Client: The target is a bacterial stress protein: MVEPEVTSEEMKKEEKELLRHMVIFKFKDDASEEAVARLNDSFNDLPNHIPVIKDFEWGLNDSPESFDQDFTHCYMITFHSEKDRDSVYTPHPKHQEFVASLQPHLGKVFVVDYWAK

The starting antibody Fv is: VH: QVQLVQSGAEVKKPGASVKVSCKAFGYGITYSIMHWVRQAPGQGLEWVGWIKVYMDKTNYAQKFQGRVTMTRDTSISTAYMELSRLRSDDTAVYYCARDYGDNPAKLIWGQGTMVTVSS VL: DIQMTQSPSSVSASVGDRVTIACRASESIFDFLNWYQQRPGKAPQLLIYAADNLESGVPSRFSGSGSGTDFTLTINSLQPEDFATYYCQQFKTKKLTFGGGTKLEIK

Predicted starting complex, target first:
């Protein structure tokens, strides 16, 4: 049985498919500036170790309105597939190391995943 | 127990400046928003401005623009409000208030600092 | 900026009375409205947050209602300690604004 080859149009469609993983933190009131800065650096470094991360951006919350639950740190991670997120990113040792270091300082987290339209 | 403790009462002449401090005990201020609110004798509450401590960004009510400066020193968990070119209608109690826990509705208030401006 | 109009500016009532205080926002603030009680010489104390949620330790004779632009604080069966000044405050934006206050006086 011959496996079908991926066409040029299917390759272009796959590259256009963007799975956004939006992560928003509020740290505990007793988290030090140094600890939070190191966590932010660690999160920003994940793309250097996890090639399935196709885009990474972050920022501090500058919302003028109170729909934000007072979250402070905002991150957007982009994948091309659920497999990349679920089978490569989530179990990745560098991601697991980050999660472990985050946990003692994390006050609350909000996560939304969606396919960009 | 979380507490905001403000500096003591001040008496100033018109044209002078005043700097009020607000020190947090039990909690840090690094990843918080600190508000300043004032109340003239016998009057209501008036928002002066906020500082988003985590990004060192300020926003002031229009009537105070150009006369107020809000700063912080996170190493001692202290926020400051400085008001310049004081006039008699700046006589008020000045409160600091910050976000508390994970509920955006809730603020913790300092005890207030009376600033009296008189010639 | 969101303007908060509070009425009445004062009310005289007796112990045991039911009192209502109104607060109107110049635009929809959804349920992003707090009520405070303030005694002379003290900082404001939170009574009701997000329109209708009682803060911990606040007696059940206090209640809040409303959404959008029109809000009400109700005090059932006034007690002597309830004679104070009451303020509404919006937090839809980080630029907080307050109502003008309602002084509740003993009749």
């Amino acid at each position: 049985m011959v496996e079908p080859e991926v066409t040029s149009e299917e390759m272009k469609k796959e590259e256009k498919e963007l799975l956004r993983h939006m992560v928003i933190f509020k740290f505990k009131d007793d988290a030090s500036e140094e600890a939070v800065a190191r966590l932010n650096d660690s999160f920003n470094d994940l793309p250097n170790h996890i090639p399935v991360i196709k885009d990474f951006e972050w920022g501090l919350n500058d919302s003028p309105e109170s729909f934000d639950q007072d979250f402070t740190h905002c991150y957007m991670i982009t994948f091309h597939s659920e497999k990349d997120r679920d089978s490569v990113y989530t179990p990745h040792p560098k991601h697991q190391e980050f999660v472990a270091s985050l946990q003692p300082h994390l006050g609350k987290v909000f996560v939304v995943d969606y396919w960009a339209k | 127990q979380v507490q905001l403790v403000q500096s003591g009462a001040e008496v100033k002449k018109p044209g002078a400046s005043v700097k009020v401090s607000c020190k947090a005990f039990g909690y840090g201020i690094t990843y918080s928003i600190m508000h300043w609110v004032r109340q003239a004798p016998g009057q209501g509450l008036e928002w002066v401005g906020w500082i988003k401590v985590y990004m060192d960004k300020t926003n002031y009510a229009q009537k105070f623009q150009g006369r107020v400066t809000m700063t912080r020193d996170t190493s001692i968990s202290t926020a400051y409000m400085e008001l310049s070119r004081l006039r008699s209608d700046d006589t008020a109690v000045y409160y600091c208030a910050r976000d508390y826990g994970d509920n955006p509705a809730k603020l913790i208030w300092g005890q207030g600092t009376m600033v009296t401006v008189s010639s | 900026d969101i303007q908060m109009t509070q009425s009445p500016s004062s009310v005289s009532a007796s112990v045991g009375d039911r009192v209502t205080i109104a607060c109107r926002a110049s635009e929809s603030i959804f349920d992003f409205l707090n009520w405070y009680q303030q005694r002379p010489g003290k900082a404001p104390q939170l009574l009701i947050y997000a329109a209708d949620n009682l803060e911990s330790g606040v007696p059940s004779r206090f209640s809040g209602s409303g959404s959008g632009t029109d809000f009400t604080l109700t005090i059932n069966s006034l007690q002597p300690e309830d004679f104070a000044t009451y303020y509404c405050q919006q937090f839809k934006t980080k630029k907080l604004t307050f109502g003008g206050g309602t002084k509740l006086e003993i009749k």

Consultant: Every structure and outcome here is a computed prediction, and nothing is measured.

Client: Numbering each chain sequentially, what happens with asparagine in place of heavy Ile33 and arginine in place of light Lys92?

Consultant: The mutant comes out behind the starting design, our reference, in the prediction. Light Lys92 forms a salt bridge with target Glu65, shares a backbone hydrogen bond with Ser66 and rests against Phe67, while heavy Ile33 only grazes target Asp70. Arginine keeps the charge, but the mutant cannot be placed reliably, so neither replacement can be singled out.

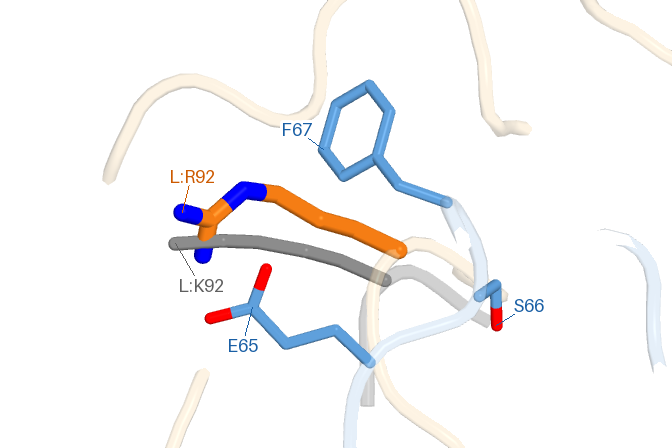
Arginine (orange) in place of light Lys92 (gray), with target Glu65, Ser66 and Phe67 (blue). The close-ups each come from a single predicted structure, whose polar contacts are dashed; the text counts only contacts that most of the models share.

Client: What about isoleucine in place of light Thr93?

Consultant: It is predicted to be harmless, and the reference stays. Both side chains merely brush target Pro64, Glu65 and Ser66. Elsewhere, heavy Tyr31 trades some contacts and light Lys92 loses its salt bridge, with no evident net effect.

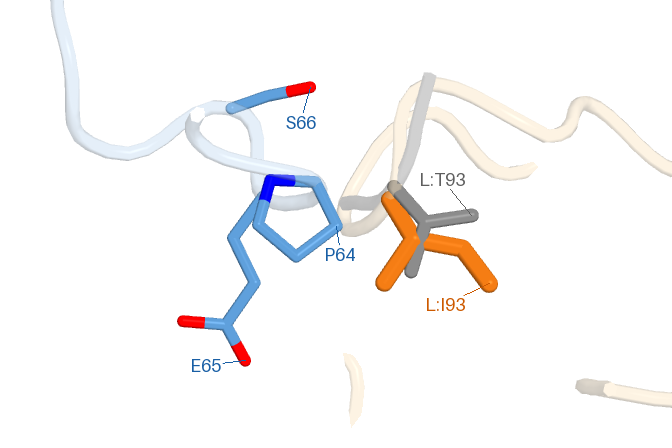
Isoleucine in place of light Thr93, with target Pro64, Glu65 and Ser66.

Client: And serine in place of both heavy Tyr27 and heavy Tyr54?

Consultant: That is predicted to be harmful. Heavy Tyr27 lies against target Asp29, and heavy Tyr54 covers target Leu60 and Thr72 while hydrogen bonding to the Asn61 backbone. Serine is probably too short to do the same, though the mutant's position is uncertain.

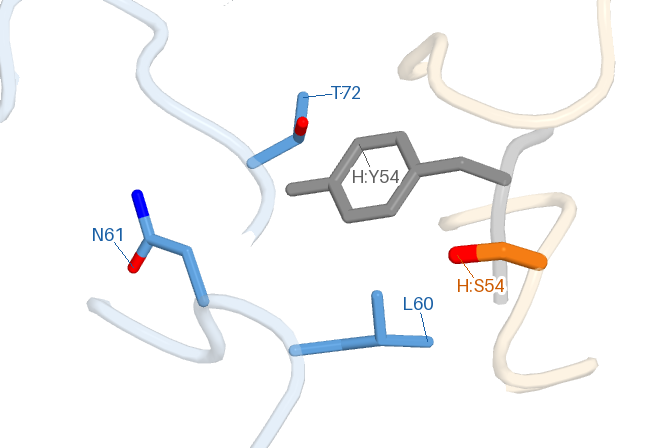
Serine in place of heavy Tyr54, with target Leu60, Asn61 and Thr72.

Client: How does serine in place of light Lys94 fare?

Consultant: It falls behind in the prediction. The lysine forms salt bridges with target Asp68 and Asp70, and its backbone bonds to that of target Pro64. There is no dependable model of the mutant complex, but removing a positive charge from beside this acidic loop is a likely cause.

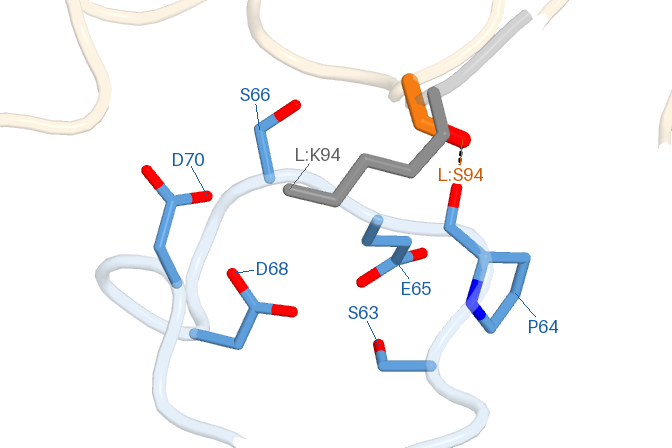
Serine in place of light Lys94, with target Pro64, Asp68 and Asp70.

Client: Suppose we put serine in place of heavy Thr30 and glutamate in place of heavy Gly101?

Consultant: The pair is predicted to be helpful, and this mutant becomes the reference. Heavy Ser30 keeps threonine's contact with target Glu33 and adds a hydrogen bond to it. Heavy Glu101 leans on target Asp29, which glycine hardly reaches, although this brings like charges together. Heavy Tyr31 also gains contact with target Phe27 and Ala31 while leaving His73, and heavy Asp102 lets go of target Lys108. Either replacement could account for the gain.

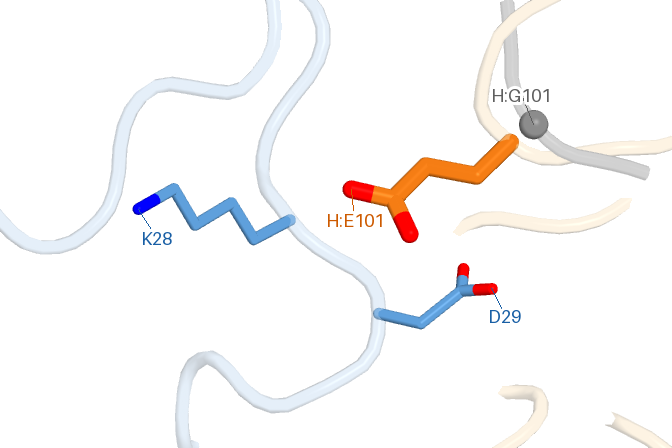
Glutamate in place of heavy Gly101, with target Lys28 and Asp29.

Client: What of arginine in place of heavy Tyr31, with glutamine in place of heavy Lys52?

Consultant: The prediction puts it far behind. Heavy Tyr31 nestles against target Phe27, Ala31 and Val36 and hydrogen bonds to the backbone from Ala31 to Glu33. Heavy Lys52 bonds to the backbone of target Asn61 and Ser63. A charged arginine may suit the ring's nonpolar surroundings poorly, but without a trustworthy structure or separate mutants, that remains an inference.

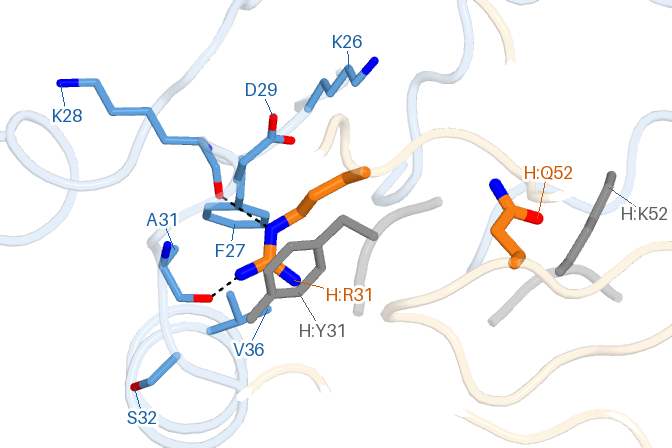
Arginine in place of heavy Tyr31 and glutamine in place of heavy Lys52, with target Phe27, Ala31, Ser32 and Val36.

Client: And histidine in place of heavy Tyr54, plus alanine in place of light Thr93?

Consultant: This is predicted to be very harmful. Light Thr93 makes little contact, so suspicion falls on the smaller, more polar histidine, which may not reproduce tyrosine's fit against target Leu60, Asn61 and Thr72. The mutant's placement is unreliable, and alanine could contribute too.

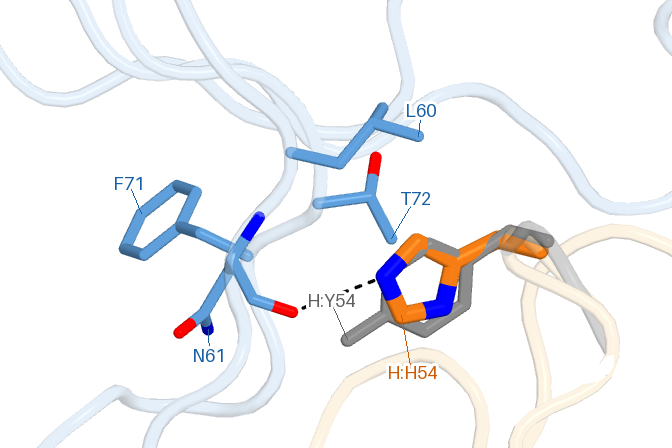
Histidine in place of heavy Tyr54, with target Leu60, Asn61 and Thr72.

Client: How about leucine in place of heavy Ile33 and methionine in place of light Phe32?

Consultant: They come out about level in the prediction and are not kept. Leucine gives up a marginal contact with target Asp70. Methionine lies against target Ser66 and Phe67 as phenylalanine does, suggesting that a long nonpolar side chain can stand in for the ring.

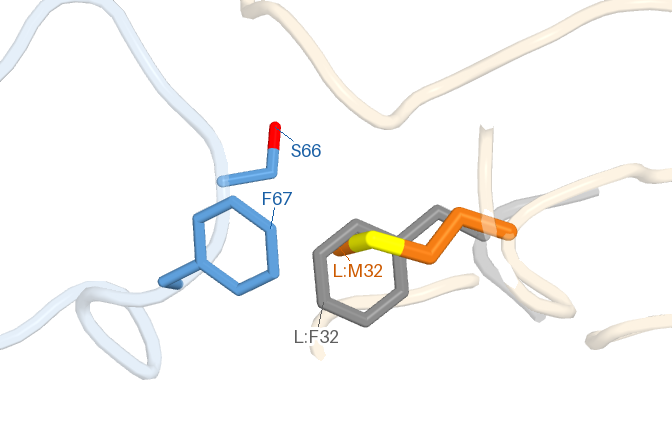
Methionine in place of light Phe32, with target Ser66 and Phe67.

Client: What follows from glycine in place of heavy Ser30 and arginine in place of light Phe30?

Consultant: Together they are predicted to be harmful. Glycine loses both the packing and the hydrogen bond with target Glu33. Arginine still meets target Phe67, but may be a poorer partner for it than another aromatic ring. The cost could lie at either site.

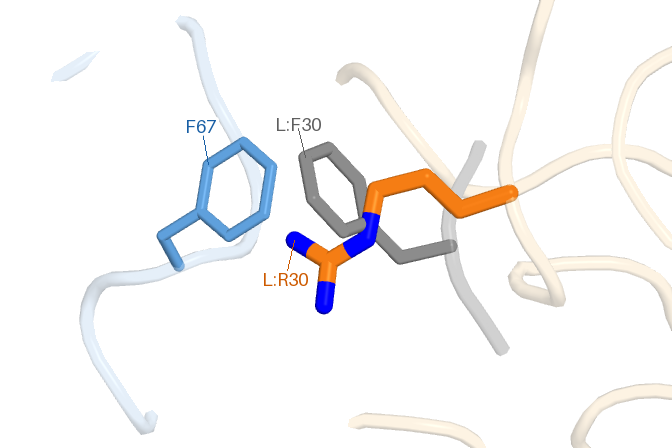
Arginine in place of light Phe30, with target Phe67.

Client: And serine in place of heavy Tyr100?

Consultant: This mutant comes out ahead in the prediction and is the new reference. Neither residue touches the target consistently, and the only other difference is that heavy Thr74 stops packing against target Glu33. The contacts do not explain the gain.

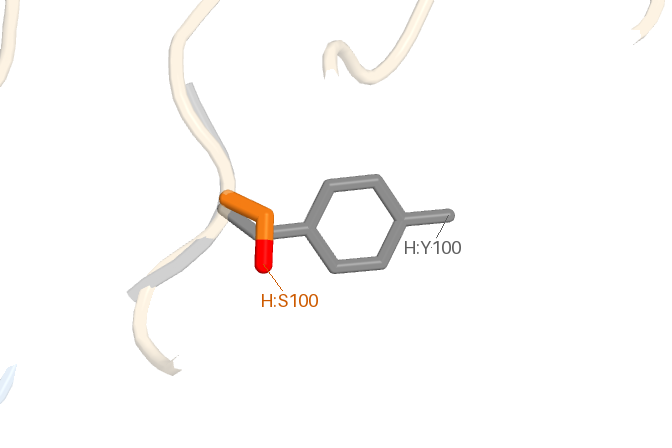
Serine in place of heavy Tyr100, with no target residue near enough to draw.

Client: What about alanine in place of heavy Asp99 and methionine in place of light Thr93?

Consultant: The combination is predicted to be helpful, and both replacements enter the reference. Alanine sacrifices a salt bridge with target Lys26 but removes a negative charge beside target Asp70. Methionine settles against target Pro64 and Glu65, which threonine only skims. Heavy Thr74 also regains its packing, and light Lys94 adds contact with target Glu65. Less repulsion, better packing or both may be responsible.

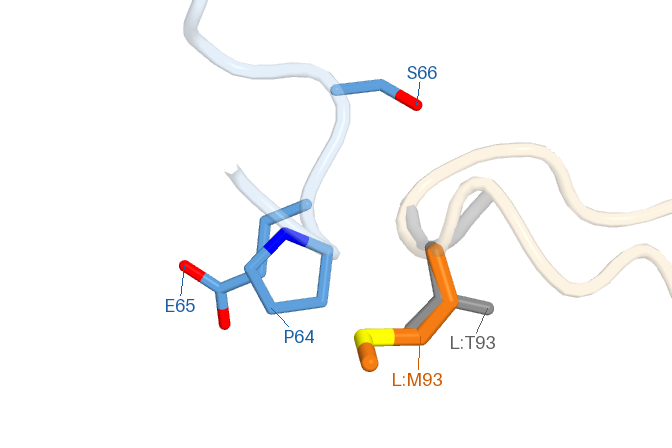
Methionine in place of light Thr93, with target Pro64, Glu65 and Ser66.

Client: Then aspartate in place of heavy Ala99, with threonine in place of heavy Pro104?

Consultant: That lands far behind in the prediction. Aspartate again sits close to target Asp70, now without its bridge to Lys26. Threonine keeps proline's contacts with target Gln69 and Asp70 but may loosen the antibody loop. Salt bridges from heavy Lys52 to target Asp62 and from light Lys92 to target Glu65 also disappear. Each replacement's share is unclear.

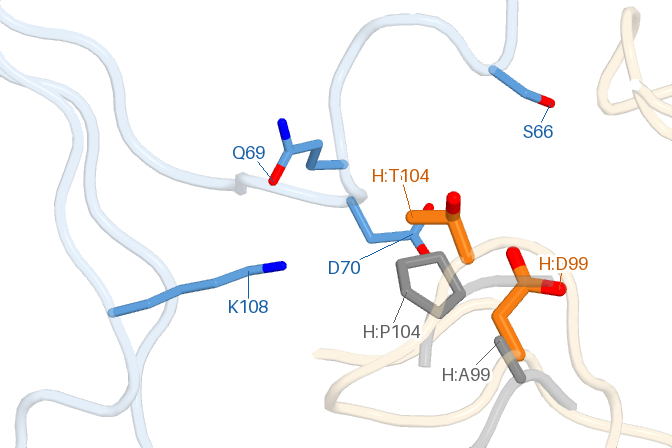
Threonine in place of heavy Pro104 and aspartate in place of heavy Ala99, with target Gln69 and Asp70.

Client: How do lysine in place of heavy Met55 and glutamine in place of light Met93 compare?

Consultant: They are predicted to be very harmful. Lysine keeps methionine's contact with target Leu60 and forms a salt bridge with Asp62, but heavy Lys52 loses its own bridge there, so the lysines may compete. The polar glutamine, meanwhile, loses methionine's close fit against target Pro64 and Glu65. Either change could matter.

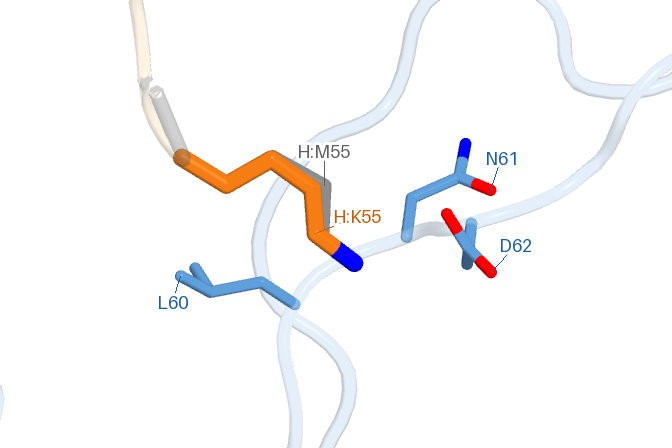
Lysine in place of heavy Met55, with target Leu60, Asn61 and Asp62.

Client: And glutamine in place of heavy Glu101, with leucine in place of light Lys92?

Consultant: The mutant comes out behind in the prediction. Glutamine removes the like charge near target Asp29 but also loses a hydrogen bond to its backbone. Leucine preserves the contacts with target Ser66 and Phe67 but cannot pair with Glu65, and light Lys94 loses its bridge to target Asp70. These losses plausibly outweigh any relief from repulsion.

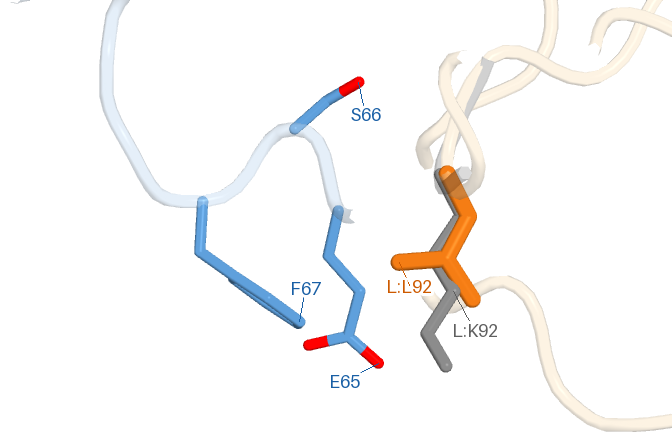
Leucine in place of light Lys92, with target Glu65, Ser66 and Phe67.

Client: What does phenylalanine in place of heavy Tyr31 do?

Consultant: It is predicted to be harmless, though the reference keeps tyrosine. Hydrogen bonds to the target backbone from Ala31 to Glu33 vanish, as does the bond from heavy Ser30 to target Glu33. Yet the ring still fits against target Phe27, Ala31 and Val36, and now also Ser32, Glu33 and His73. It seems to matter more than the hydroxyl.

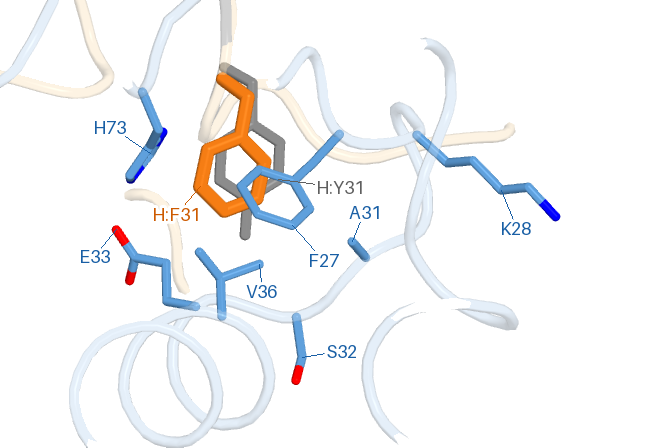
Phenylalanine in place of heavy Tyr31, with target Phe27, Ala31, Val36 and His73.

Client: And valine in place of light Phe32?

Consultant: The prediction leaves it far behind. Valine reaches target Phe67 but not Ser66. Salt bridges from light Lys92 to target Glu65 and from light Lys94 to target Asp70 are lost, although the latter lysine gains hydrogen bonds to the target backbone. Since methionine appears tolerated here, the short, branched valine probably lacks the reach to support this target loop.

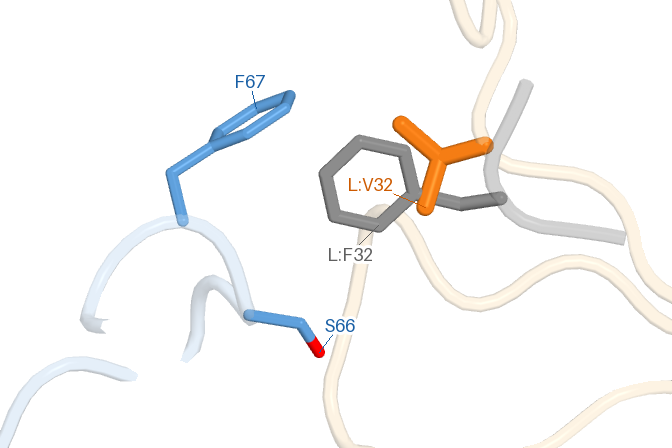
Valine in place of light Phe32, with target Ser66 and Phe67.

Client: Which design is best overall?

Consultant: The one carrying heavy Ser30, Ala99, Ser100 and Glu101 with light Met93. It comes out far ahead of the start in the prediction, with a confidently modelled interface: VH: QVQLVQSGAEVKKPGASVKVSCKAFGYGISYSIMHWVRQAPGQGLEWVGWIKVYMDKTNYAQKFQGRVTMTRDTSISTAYMELSRLRSDDTAVYYCARASEDNPAKLIWGQGTMVTVSS VL: DIQMTQSPSSVSASVGDRVTIACRASESIFDFLNWYQQRPGKAPQLLIYAADNLESGVPSRFSGSGSGTDFTLTINSLQPEDFATYYCQQFKMKKLTFGGGTKLEIK

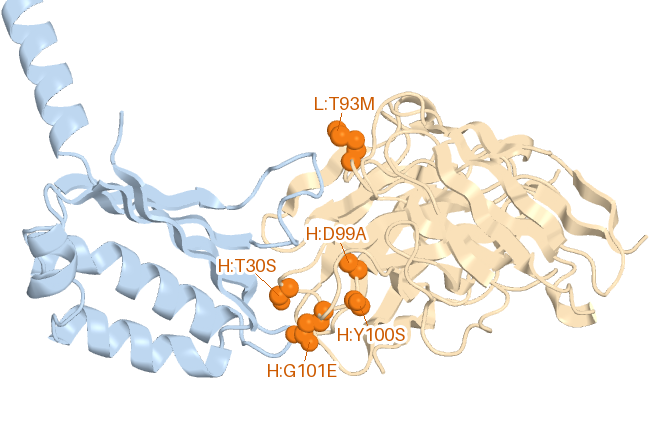
The whole final complex, with the target pale blue, the binder pale orange and side chains that differ from the start as orange spheres.

Client: So what does this target want from a binder?

Consultant: The predictions favor positive charges facing its acidic loops, with large side chains packed alongside. Single replacements give the clearest evidence: lysine at light 94 for target Asp68 and Asp70, phenylalanine at light 32 for target Ser66 and Phe67, and either tyrosine or phenylalanine at heavy 31. Serine is preferred to tyrosine at heavy 100, for no visible reason.

Paired replacements more tentatively support heavy Tyr54 and Met55 over target Leu60, heavy Ser30 at target Glu33, and light Phe30, Lys92 and Met93 along target Pro64 to Phe67. In the model, heavy Lys52 and Lys57 also pair with target Asp62, and heavy Arg98 with target Asp29.

The predictions argue against shrinking the contacting aromatics to short side chains, removing those light-chain lysines and, probably, placing an acid beside target Asp70. Charge alone is an incomplete guide, however: the best design holds heavy Glu101 next to target Asp29, while the mutant with an extra lysine at target Asp62 falls far behind.